# Designing a Minibinder Against Ribonuclease VapC

The target is Ribonuclease VapC, from Gammaproteobacteria.

Target sequence: MNYLLDTNIISAILKQNHQVLIKVRLAQRLGKKIFMSSITYYEIKRGLLVSQASQKLDLFNQLLIDCEIIGIDSERVLDKAATIYAHLKRQGELLPDADILIAATAQSHHLILVTDDSHFNRIGELRLENWIRK

Starting binder sequence: MKKLSKKELKEVKKQLREIKKELKELKKEYLRKGSDDEDLYILINLEIRKAEFYIKSDNITQEIVDNNRKALEIVRESVAAQ

Co-folded model of the target and the binder:
């Protein structure tokens, strides 16, 4: 299985969190592909530009060489996201649109979503890993 | 990708042998500390095997050595944190 890294995991990579860096390197050595959503790319990039964090920008650009961006503009992803939204809304457990779109991307592409956010447990049939906490 | 000269290839393989030696020392430190980080242990062994593979290869670049050195530093910092 390949991986979709959420915003908090990408942030941890840029902060050089050892546990996450081990997981990234191990995935690469095992021939696994690592992706991020275009939403995650936007969230990381806007924050780095606001803070003018040139060193972290360099690290992010290096990560992008080995980490492919998946867009959200396909009908398949958008239909999945709408279905998740409707289900969560009816249950009173709604998540932010960004999180729903990220989850829909992972489901549509059969990826493991890597995140430190436990709120993703509200979404059924979503494969989750947390590389920050054991 | 340009083929390395005989002298350049010898130097690159020397660097890989040093990386492998350091990884083996870090593996001993990991075991001595009684560490239980399974992912780190798997990574250490894979990085050692990767270095051994490239030492025997004629198709080596400086980029390969640099990548192995980056992995060594990740391992070093992770073992120190155990």
């Amino acid at each position: 299985m390949n991986y979709l890294l959420d915003t908090n995991i990408i942030s941890a990579i840029l902060k050089q969190n050892h546990q996450v860096l081990i997981k990234v390197r191990l995935a690469q050595r095992l021939g696994k592909k690592i992706f991020m959503s275009s939403i995650t790319y936007y969230e990381i990039k806007r924050g780095l530009l606001v803070s003018q964090a040139s060193q972290k920008l360099d690290l992010f650009n290096q990560l992008l060489i080995d980490c492919e961006i998946i867009g959200i503009d396909s009908e398949r992803v958008l239909d999945k996201a709408a279905t998740i939204y409707a289900h969560l809304k009816r249950q009173g457990e709604l998540l932010p649109d960004a999180d729903i779109l990220i989850a829909a991307t992972a489901q549509s592409h059969h990826l493991i979503l890597v995140t430190d956010d436990s709120h993703f447990n509200r979404i059924g049939e979503l494969r989750l890993e947390n590389w920050i906490r054991k | 990708m340009k083929k390395l000269s005989k002298k350049e290839l010898k130097e690159v393989k020397k660097q890989l042998r040093e990386i492998k030696k350091e990884l083996k020392e870090l593996k001993k430190e990991y075991l001595r500390k009684g560490s239980d980080d399974e992912d780190l242990y798997i990574l250490i062994n894979l990085e050692i095997r990767k270095a051994e593979f490239y030492i025997k290869s004629d198709n080596i670049t400086q980029e390969i050595v640099d990548n192995n050195r980056k992995a060594l530093e990740i391992v070093r910092e992770s073992v120190a944190a155990q």

Every structure and binding outcome described here is a computed estimate, not a measurement, and only experiments could confirm it.

## The loop before helix 2, and helix 3

The first design carries two changes, D37N and K70R. D37 lies in the binder's loop just before helix 2 and only grazes the target's I22. K70, on the binder's helix 3, makes equally slight contact with the target's Q62. Under D37→N with K70→R, binding to the target is predicted to be better, and both changes are carried forward. N37 now hydrogen-bonds to the target's Q19, and the binder's D39 gains a hydrogen bond to the same residue. R70 ends up near the target's R25, a like charge that offers no obvious benefit. The new polar links to Q19 probably help, but the two changes were made together and their shares cannot be separated.

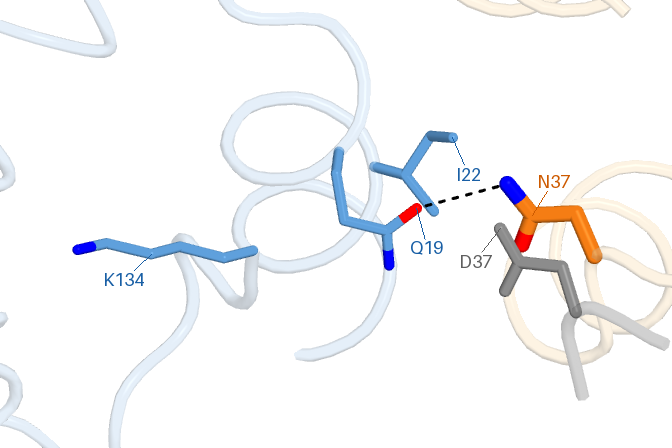
Close-up of D37→N near target residues Q19 and I22, with the old side chain in gray, the new one in orange and the target's residues in blue. The close-ups each come from a single predicted structure, whose polar contacts are dashed; the text counts only contacts that most of the models share.

The next change is I74→L, on helix 3. In the working design I74 rests against the target's L21 and R25. If the binder is given I74→L, it will likely bind the target better, by the same kind of prediction, so L74 joins the working design. L74 keeps L21 and trades R25 for I22, while the binder's S78 loses its own contact with I22. Leucine and isoleucine are equal in size but branch differently. The likely gain is that leucine's shape lets it meet two greasy target residues instead of one.

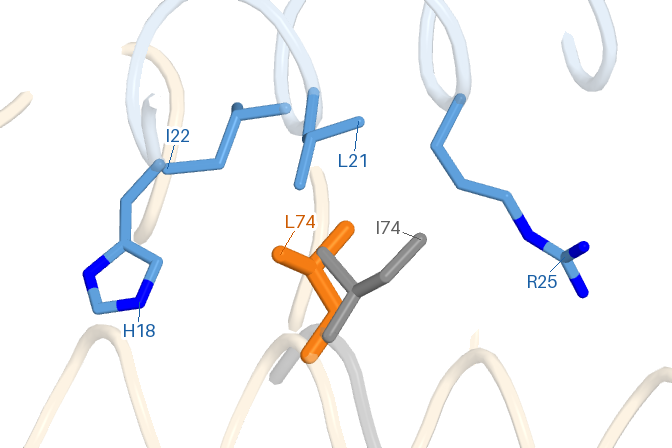
Close-up of I74→L beside target residues L21, I22 and R25.

## Helix 2 against K23, R25 and R29

K50 sits on helix 2 against the target's R29, two positive charges close together. The change is K50→I, which swaps the charge for a branched, greasy side chain. Bottom line on K50→I: predicted binding is essentially unaffected, and the working design stays as it was. I50 still lies against R29, now without the repulsion. Elsewhere, however, the binder's E47 loses its salt bridge to R25, N67 loses a backbone hydrogen bond to R25, and I42 loses touch with L26. Relief in one place may simply be offset by losses in the others.

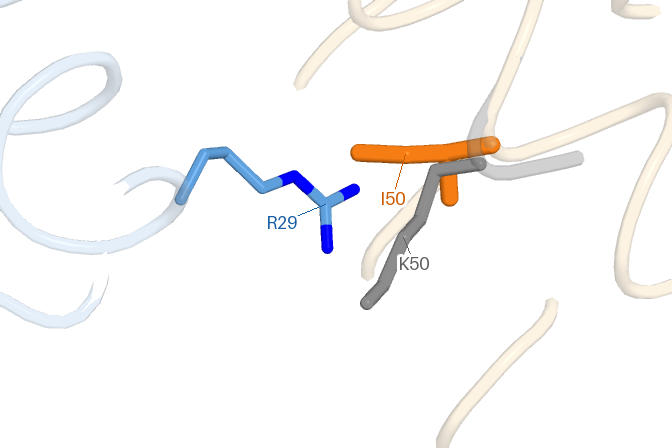
Close-up of K50→I beside target residue R29.

Two helix 2 changes come next, D39→W and E47→Q. D39 hydrogen-bonds to the target's Q19, lies against K23 and L26, and forms a salt bridge with K23. E47 forms salt bridges with both R25 and R29. For this binder, D39→W with E47→Q is predicted to hinder binding severely, and neither change is kept. The model gives no dependable placement for the altered binder, so its new contacts cannot be described. Both changes remove a negative charge that faced positive target residues, which is a plausible cause, though the pair does not show which loss matters more.

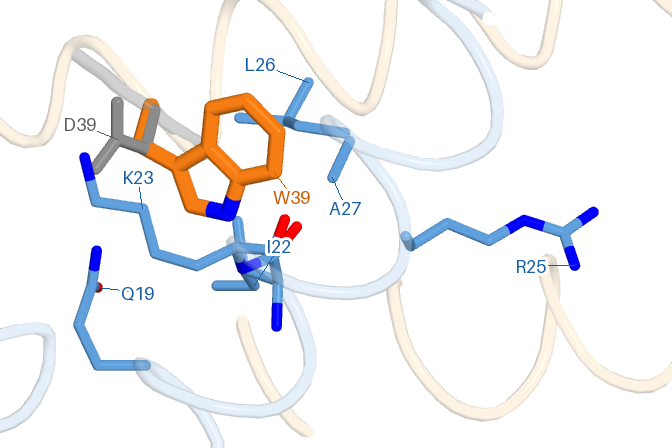
Close-up of D39→W, laid onto the earlier design's pose, near target residues Q19, K23 and L26.

The following design pairs E47→Q with K50→Q. In the working design E47 bridges R25 and R29, while K50 lies against R29 despite the like charge. The E47→Q, K50→Q variant will presumably show weaker binding than the running best, on the model's estimate, and is set aside. Q47 keeps only a hydrogen bond to R29, Q50 still touches R29, and N67's backbone loses its hydrogen bond to R25. Glutamine is polar but uncharged, so it cannot replace the acid's ionic pairing with two arginines. That probably outweighs any relief from removing the lysine.

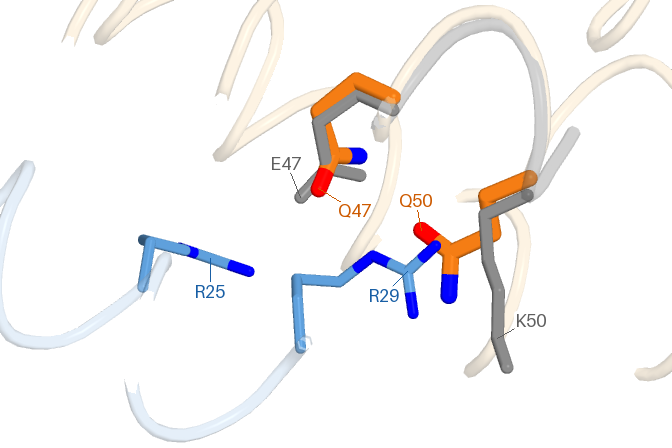
Close-up of E47→Q and K50→Q beside target residues R25 and R29.

## Helices 2 and 3 around R25

A71, on helix 3, is a small residue resting against the target's R25. The change is A71→D, which places an acid beside that arginine. The binder bearing A71→D is predicted to engage the target less tightly than the running best does, so A71 stays. D71 does form a salt bridge with R25, but E47 loses its own bridge to that residue, and L43 lets go of I22 and L26. The new acid seems to compete for an arginine that is already well served, gaining one ionic contact at the expense of others.

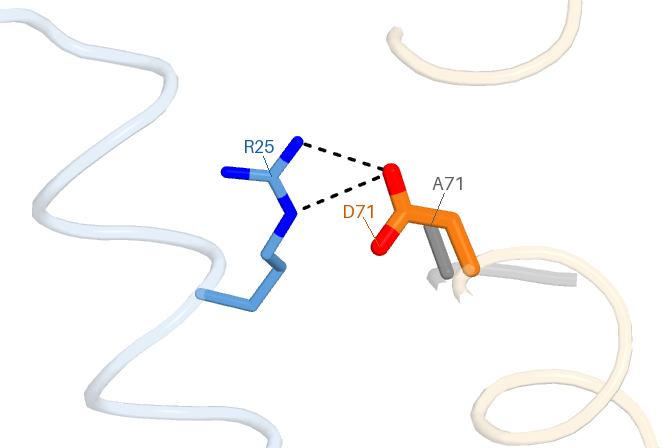
Close-up of A71→D beside target residue R25.

The next pair is E47→D on helix 2 and N67→Q on helix 3. E47 bridges R25 and R29; N67 hydrogen-bonds to R25 through both its backbone and its side chain. Under E47→D with N67→Q, binding to the target is predicted to be far worse, and the working design is unchanged. D47 keeps the bridge to R29 but not the one to R25, and Q67 has no lasting contact with the target. Aspartate is one carbon shorter than glutamate, which may leave it unable to serve both arginines. With R25 losing two partners at once, the damage cannot be assigned to either change.

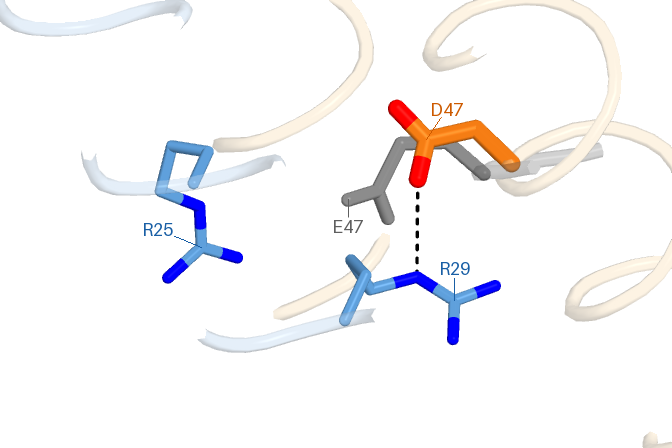
Close-up of E47→D beside target residues R25 and R29.

## Helix 2 against I22, and helix 3 against H18

L40, on helix 2, presses against the target's I22, and E77, on helix 3, lies against H18. The changes are L40→Q and E77→N. If the binder is given L40→Q and E77→N, it will likely bind the target much worse, according to the prediction, and both are dropped. Q40 hardly meets I22, whereas N77 still rests on H18. L43 also loses L26. A polar glutamine is a poor partner for a greasy isoleucine, so position 40 is the likelier source of trouble, although this pair alone does not prove it.

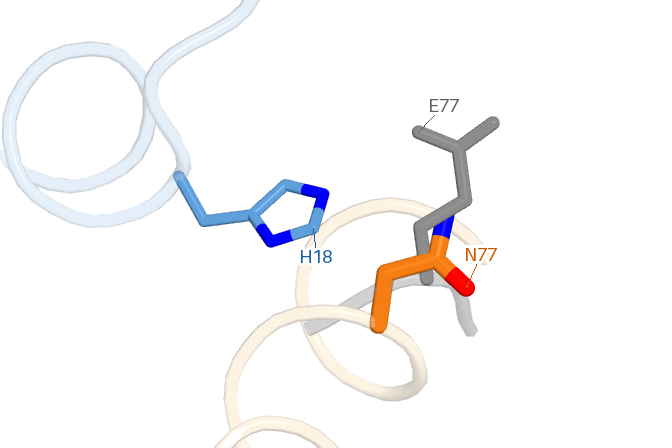
Close-up of E77→N beside target residue H18.

Two leucines on helix 2 change together in the next design, L40→R and L43→A. L40 covers I22, and L43 reaches I22, R25 and L26. Bottom line on L40→R with L43→A: much poorer predicted binding, and both leucines remain. The model does not settle on a trustworthy pose, so no new contacts can be read from it. One change puts a positive charge where a greasy side chain met I22, and the other trims a large side chain to a stub. Either could plausibly hurt, and the design does not separate them.

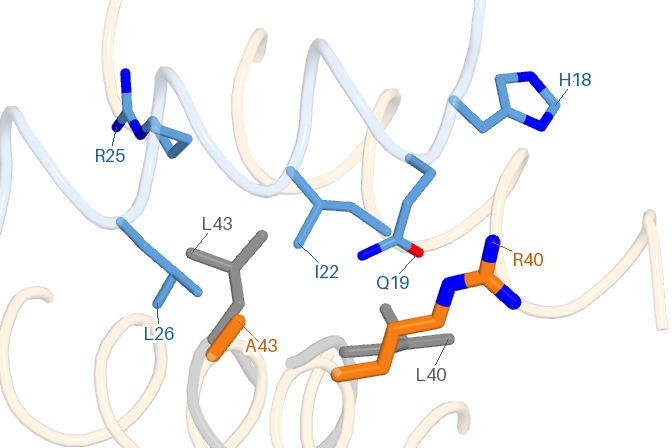
Close-up of L40→R and L43→A, laid onto the earlier design's pose, near target residues I22, R25 and L26.

## Positions 67, 42 and 50 beside the arginines

Here N67→M is the only change. N67 holds the target's R25 with hydrogen bonds from both backbone and side chain. For this binder, N67→M is predicted to hinder binding, and the asparagine stays. M67 keeps the backbone hydrogen bond but loses the one made by the side chain. Methionine's side chain is nonpolar and cannot take over that role, which probably explains the drop. Because nothing else was altered, this result belongs to position 67 itself.

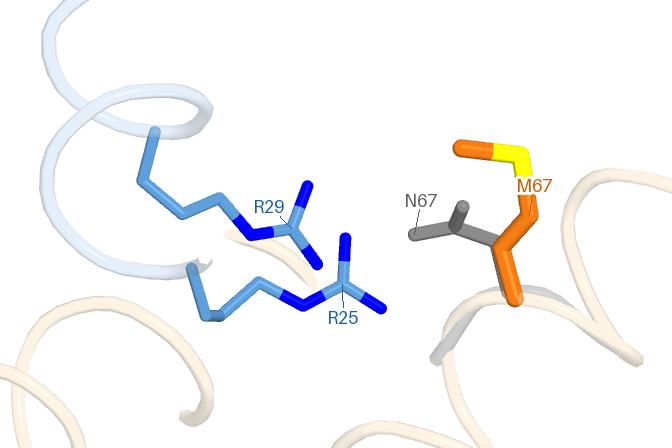
Close-up of N67→M near target residues R25 and R29.

Next come I42→L and K50→M, both on helix 2. I42 touches the target's L26, and K50 lies against R29 with its like charge. The I42→L, K50→M variant will presumably show stronger binding than the running best, as modelled, and both changes enter the working design. L42 still meets L26 and M50 still lies along R29, so the list of partners hardly moves. The clearest difference is that a positive charge no longer faces R29. Yet K50→I also removed that charge without a gain, so methionine's unbranched shape, the leucine at 42, or both may matter.

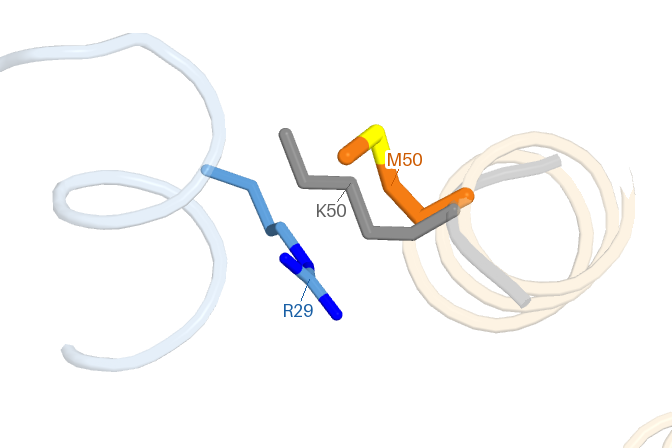
Close-up of K50→M beside target residue R29.

The next design combines M50→I with N67→M. M50 lies against R29, and N67 now holds R25 by a hydrogen bond. The binder bearing M50→I and N67→M is predicted to engage the target less tightly than the running best does, so both revert. I50 stays on R29, but M67 finds no lasting contact. N68 also loses its hydrogen bond to R29, and A71 its contact with R25. Since N67→M was predicted to weaken binding by itself, it may account for the result; what M50→I adds is unclear.

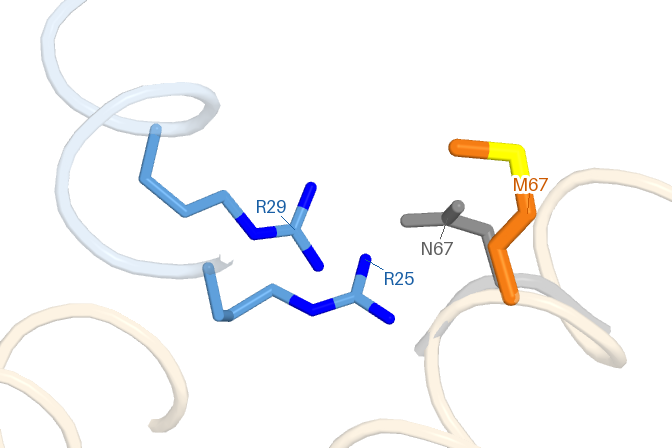
Close-up of N67→M near target residues R25 and R29.

## Helix 3 away from the target, and back to the arginines

E63 is on helix 3 and has no lasting contact with the target. The change is E63→K, a full reversal of charge. Under E63→K, binding to the target is predicted to be about the same, and the working design keeps E63. K63 is just as remote from the target. L74 picks up a contact with I22, with no clear effect. Distance from the interface is the simplest explanation for the indifference.

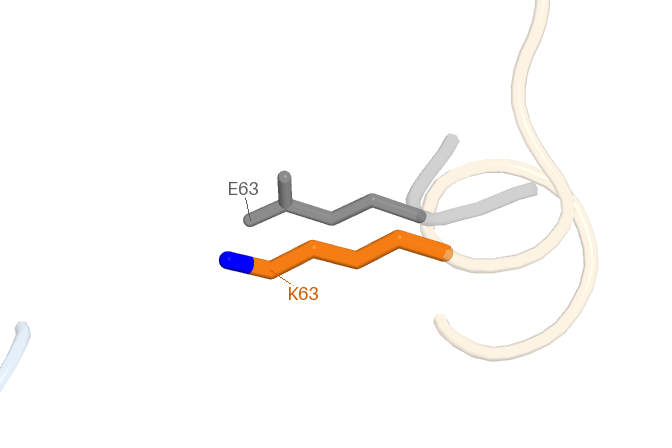
Close-up of E63→K, with no target residue close enough to be drawn.

The next pair is N37→T in the loop and E47→L on helix 2. N37 hydrogen-bonds to the target's Q19, and E47 bridges R25 and R29. If the binder is given N37→T and E47→L, it will likely bind the target much worse, on the computed estimate, and neither change is kept. There is no reliable pose from which to read new contacts. Leucine carries no charge with which to answer two arginines, a probable part of the loss, but the contribution of threonine remains unknown.

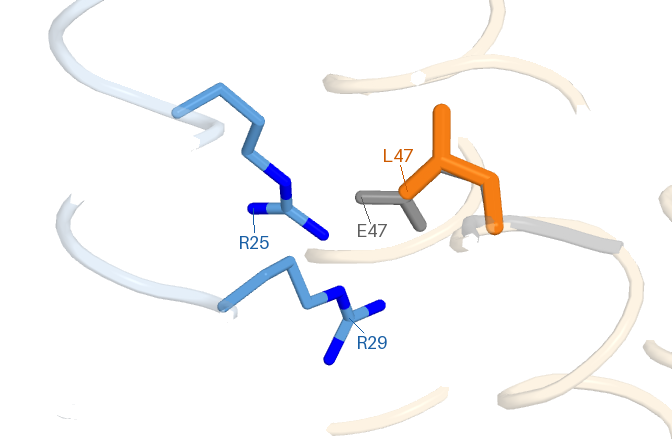
Close-up of E47→L, laid onto the earlier design's pose, near target residues R25 and R29.

I60→L and A71→D are then made together. I60 lies in a loop without lasting target contact, and A71 rests against R25. Bottom line on I60→L with A71→D: poorer predicted binding, so the working design holds. L60 still makes no target contact. D71 forms salt bridges with both R25 and R29, but E47 loses its bridge to R25, and N67 and N68 lose their hydrogen bonds to R25 and R29. As when A71→D was made alone, the new acid appears to displace partners already in place.

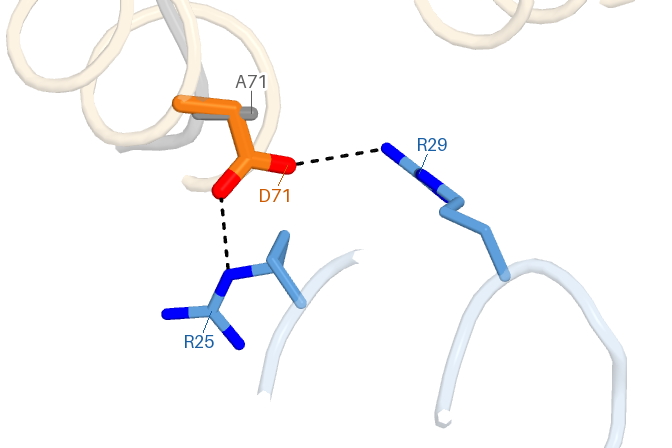
Close-up of A71→D beside target residues R25 and R29.

## I22, the arginines and H18

L40→A is made by itself. L40 sits on helix 2 against the target's I22. For this binder, L40→A is predicted to hinder binding severely, and the leucine remains. A40 scarcely reaches I22, and both N37 and D39 lose their hydrogen bonds to Q19. E77 gains a hydrogen bond to H18, and L74 a contact with I22, without making up the deficit. Alanine is probably too small to fill leucine's place, and with no other change present the loss can be traced to position 40.

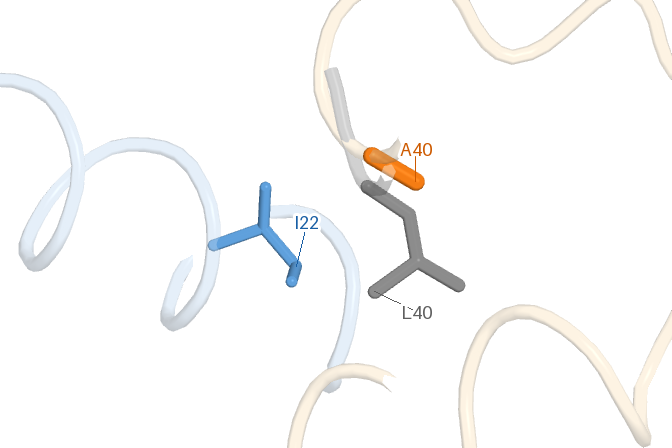
Close-up of L40→A beside target residue I22.

Helix 3 takes two changes next, N68→T and A71→D. N68 hydrogen-bonds to the target's R29, and A71 rests against R25. The N68→T, A71→D variant will presumably show weaker binding than the running best, in the model's terms, and is not carried forward. T68 only skims R29. D71 bridges R25 and R29, but N67 loses its hydrogen bond to R25 and M50 its contact with R29. The added acid again coincides with lost contacts around the arginines, while the effect of threonine cannot be judged separately.

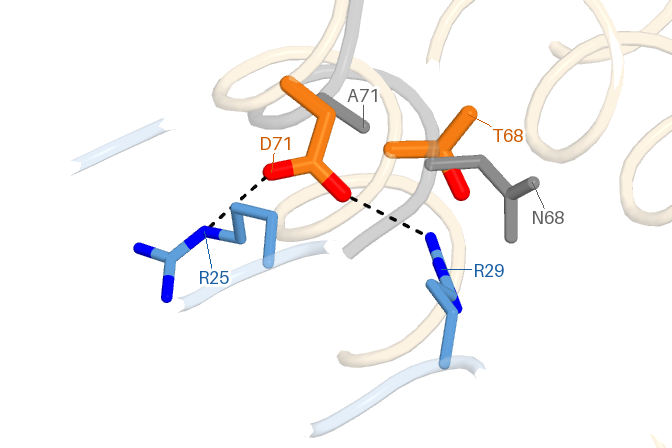
Close-up of N68→T and A71→D beside target residues R25 and R29.

N67→M now appears with L74→V, also on helix 3. N67 hydrogen-bonds to R25, and L74 lies against L21. The binder bearing N67→M and L74→V is predicted to engage the target less tightly than the running best does, so both residues stay. M67 makes only passing contact with R29. V74 touches L21 and I22, and S78 regains I22, so the contacts at 74 do not explain a loss. The missing side-chain hydrogen bond at 67 is the more likely reason, given the earlier result for that change alone.

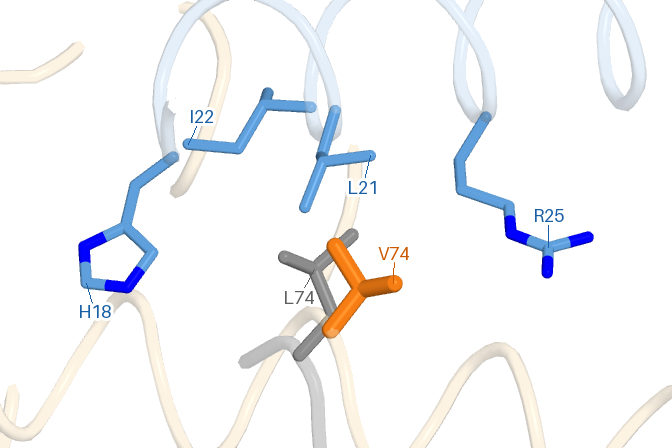
Close-up of L74→V near target residues L21 and I22.

L40→I and E77→S form the next pair. L40 covers I22, and E77 lies against H18. Under L40→I with E77→S, binding to the target is predicted to be worse, and the working design stands. I40 makes little contact with I22, although L74 and S78 both gain some. S77 still touches H18, while N37 and D39 lose their hydrogen bonds to Q19. Isoleucine is as greasy and as large as leucine, so its different branching may be what fits poorly, though serine's part is unresolved.

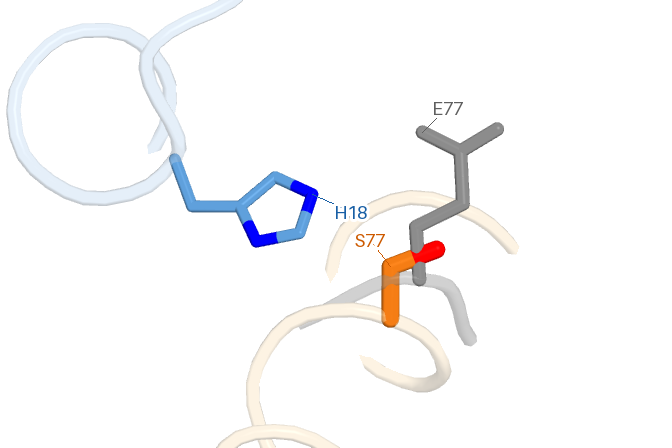
Close-up of E77→S beside target residue H18.

## The final design

The best design overall combines D37→N, I42→L, K50→M, K70→R and I74→L, and its predicted binding is far better than that of the starting binder.

Final binder sequence: MKKLSKKELKEVKKQLREIKKELKELKKEYLRKGSDNEDLYLLINLEIRMAEFYIKSDNITQEIVDNNRRALELVRESVAAQ

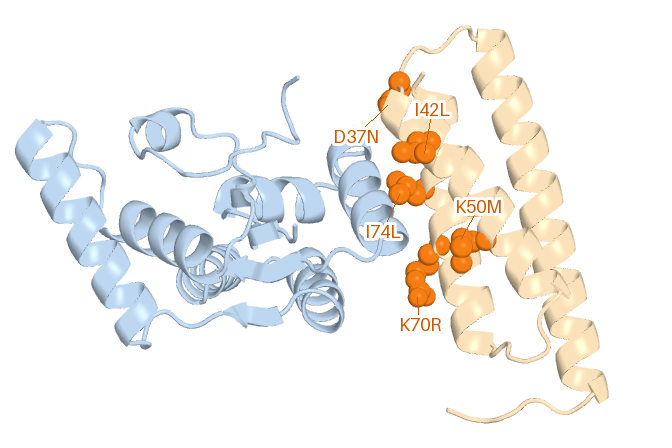
The whole final complex, with the target in pale blue, the binder in pale orange and the side chains that differ from the start shown as orange spheres.

## What this target wants from a binder

The predictions favor a greasy ridge flanked by well-placed polar and acidic groups. Position 40 needs leucine against the target's I22: alanine alone was costly, and glutamine, arginine and isoleucine all appeared in weaker designs. Leucine also serves at 43, 42 and 74, facing I22, L26 and L21, although only I74→L was tested alone as a gain.

The target's R25 and R29 call for a glutamate at 47. Every design that replaced it was predicted to be weaker, but always alongside another change. Asparagine at 67 is better supported, since methionine alone weakened binding. At 50, an uncharged methionine lying along R29 is favored over lysine, with the caveat that it arrived together with I42→L. Near Q19 and K23, asparagine at 37 and aspartate at 39 supply fitting polar and ionic contacts, though neither was tested in isolation.

What to avoid is a second acid at 71. It gained salt bridges each time and was still predicted to bind worse, so a new contact is worth little if it costs those already there. Polar or undersized residues at 40 are also best avoided, while position 63, away from the target, seems free to vary.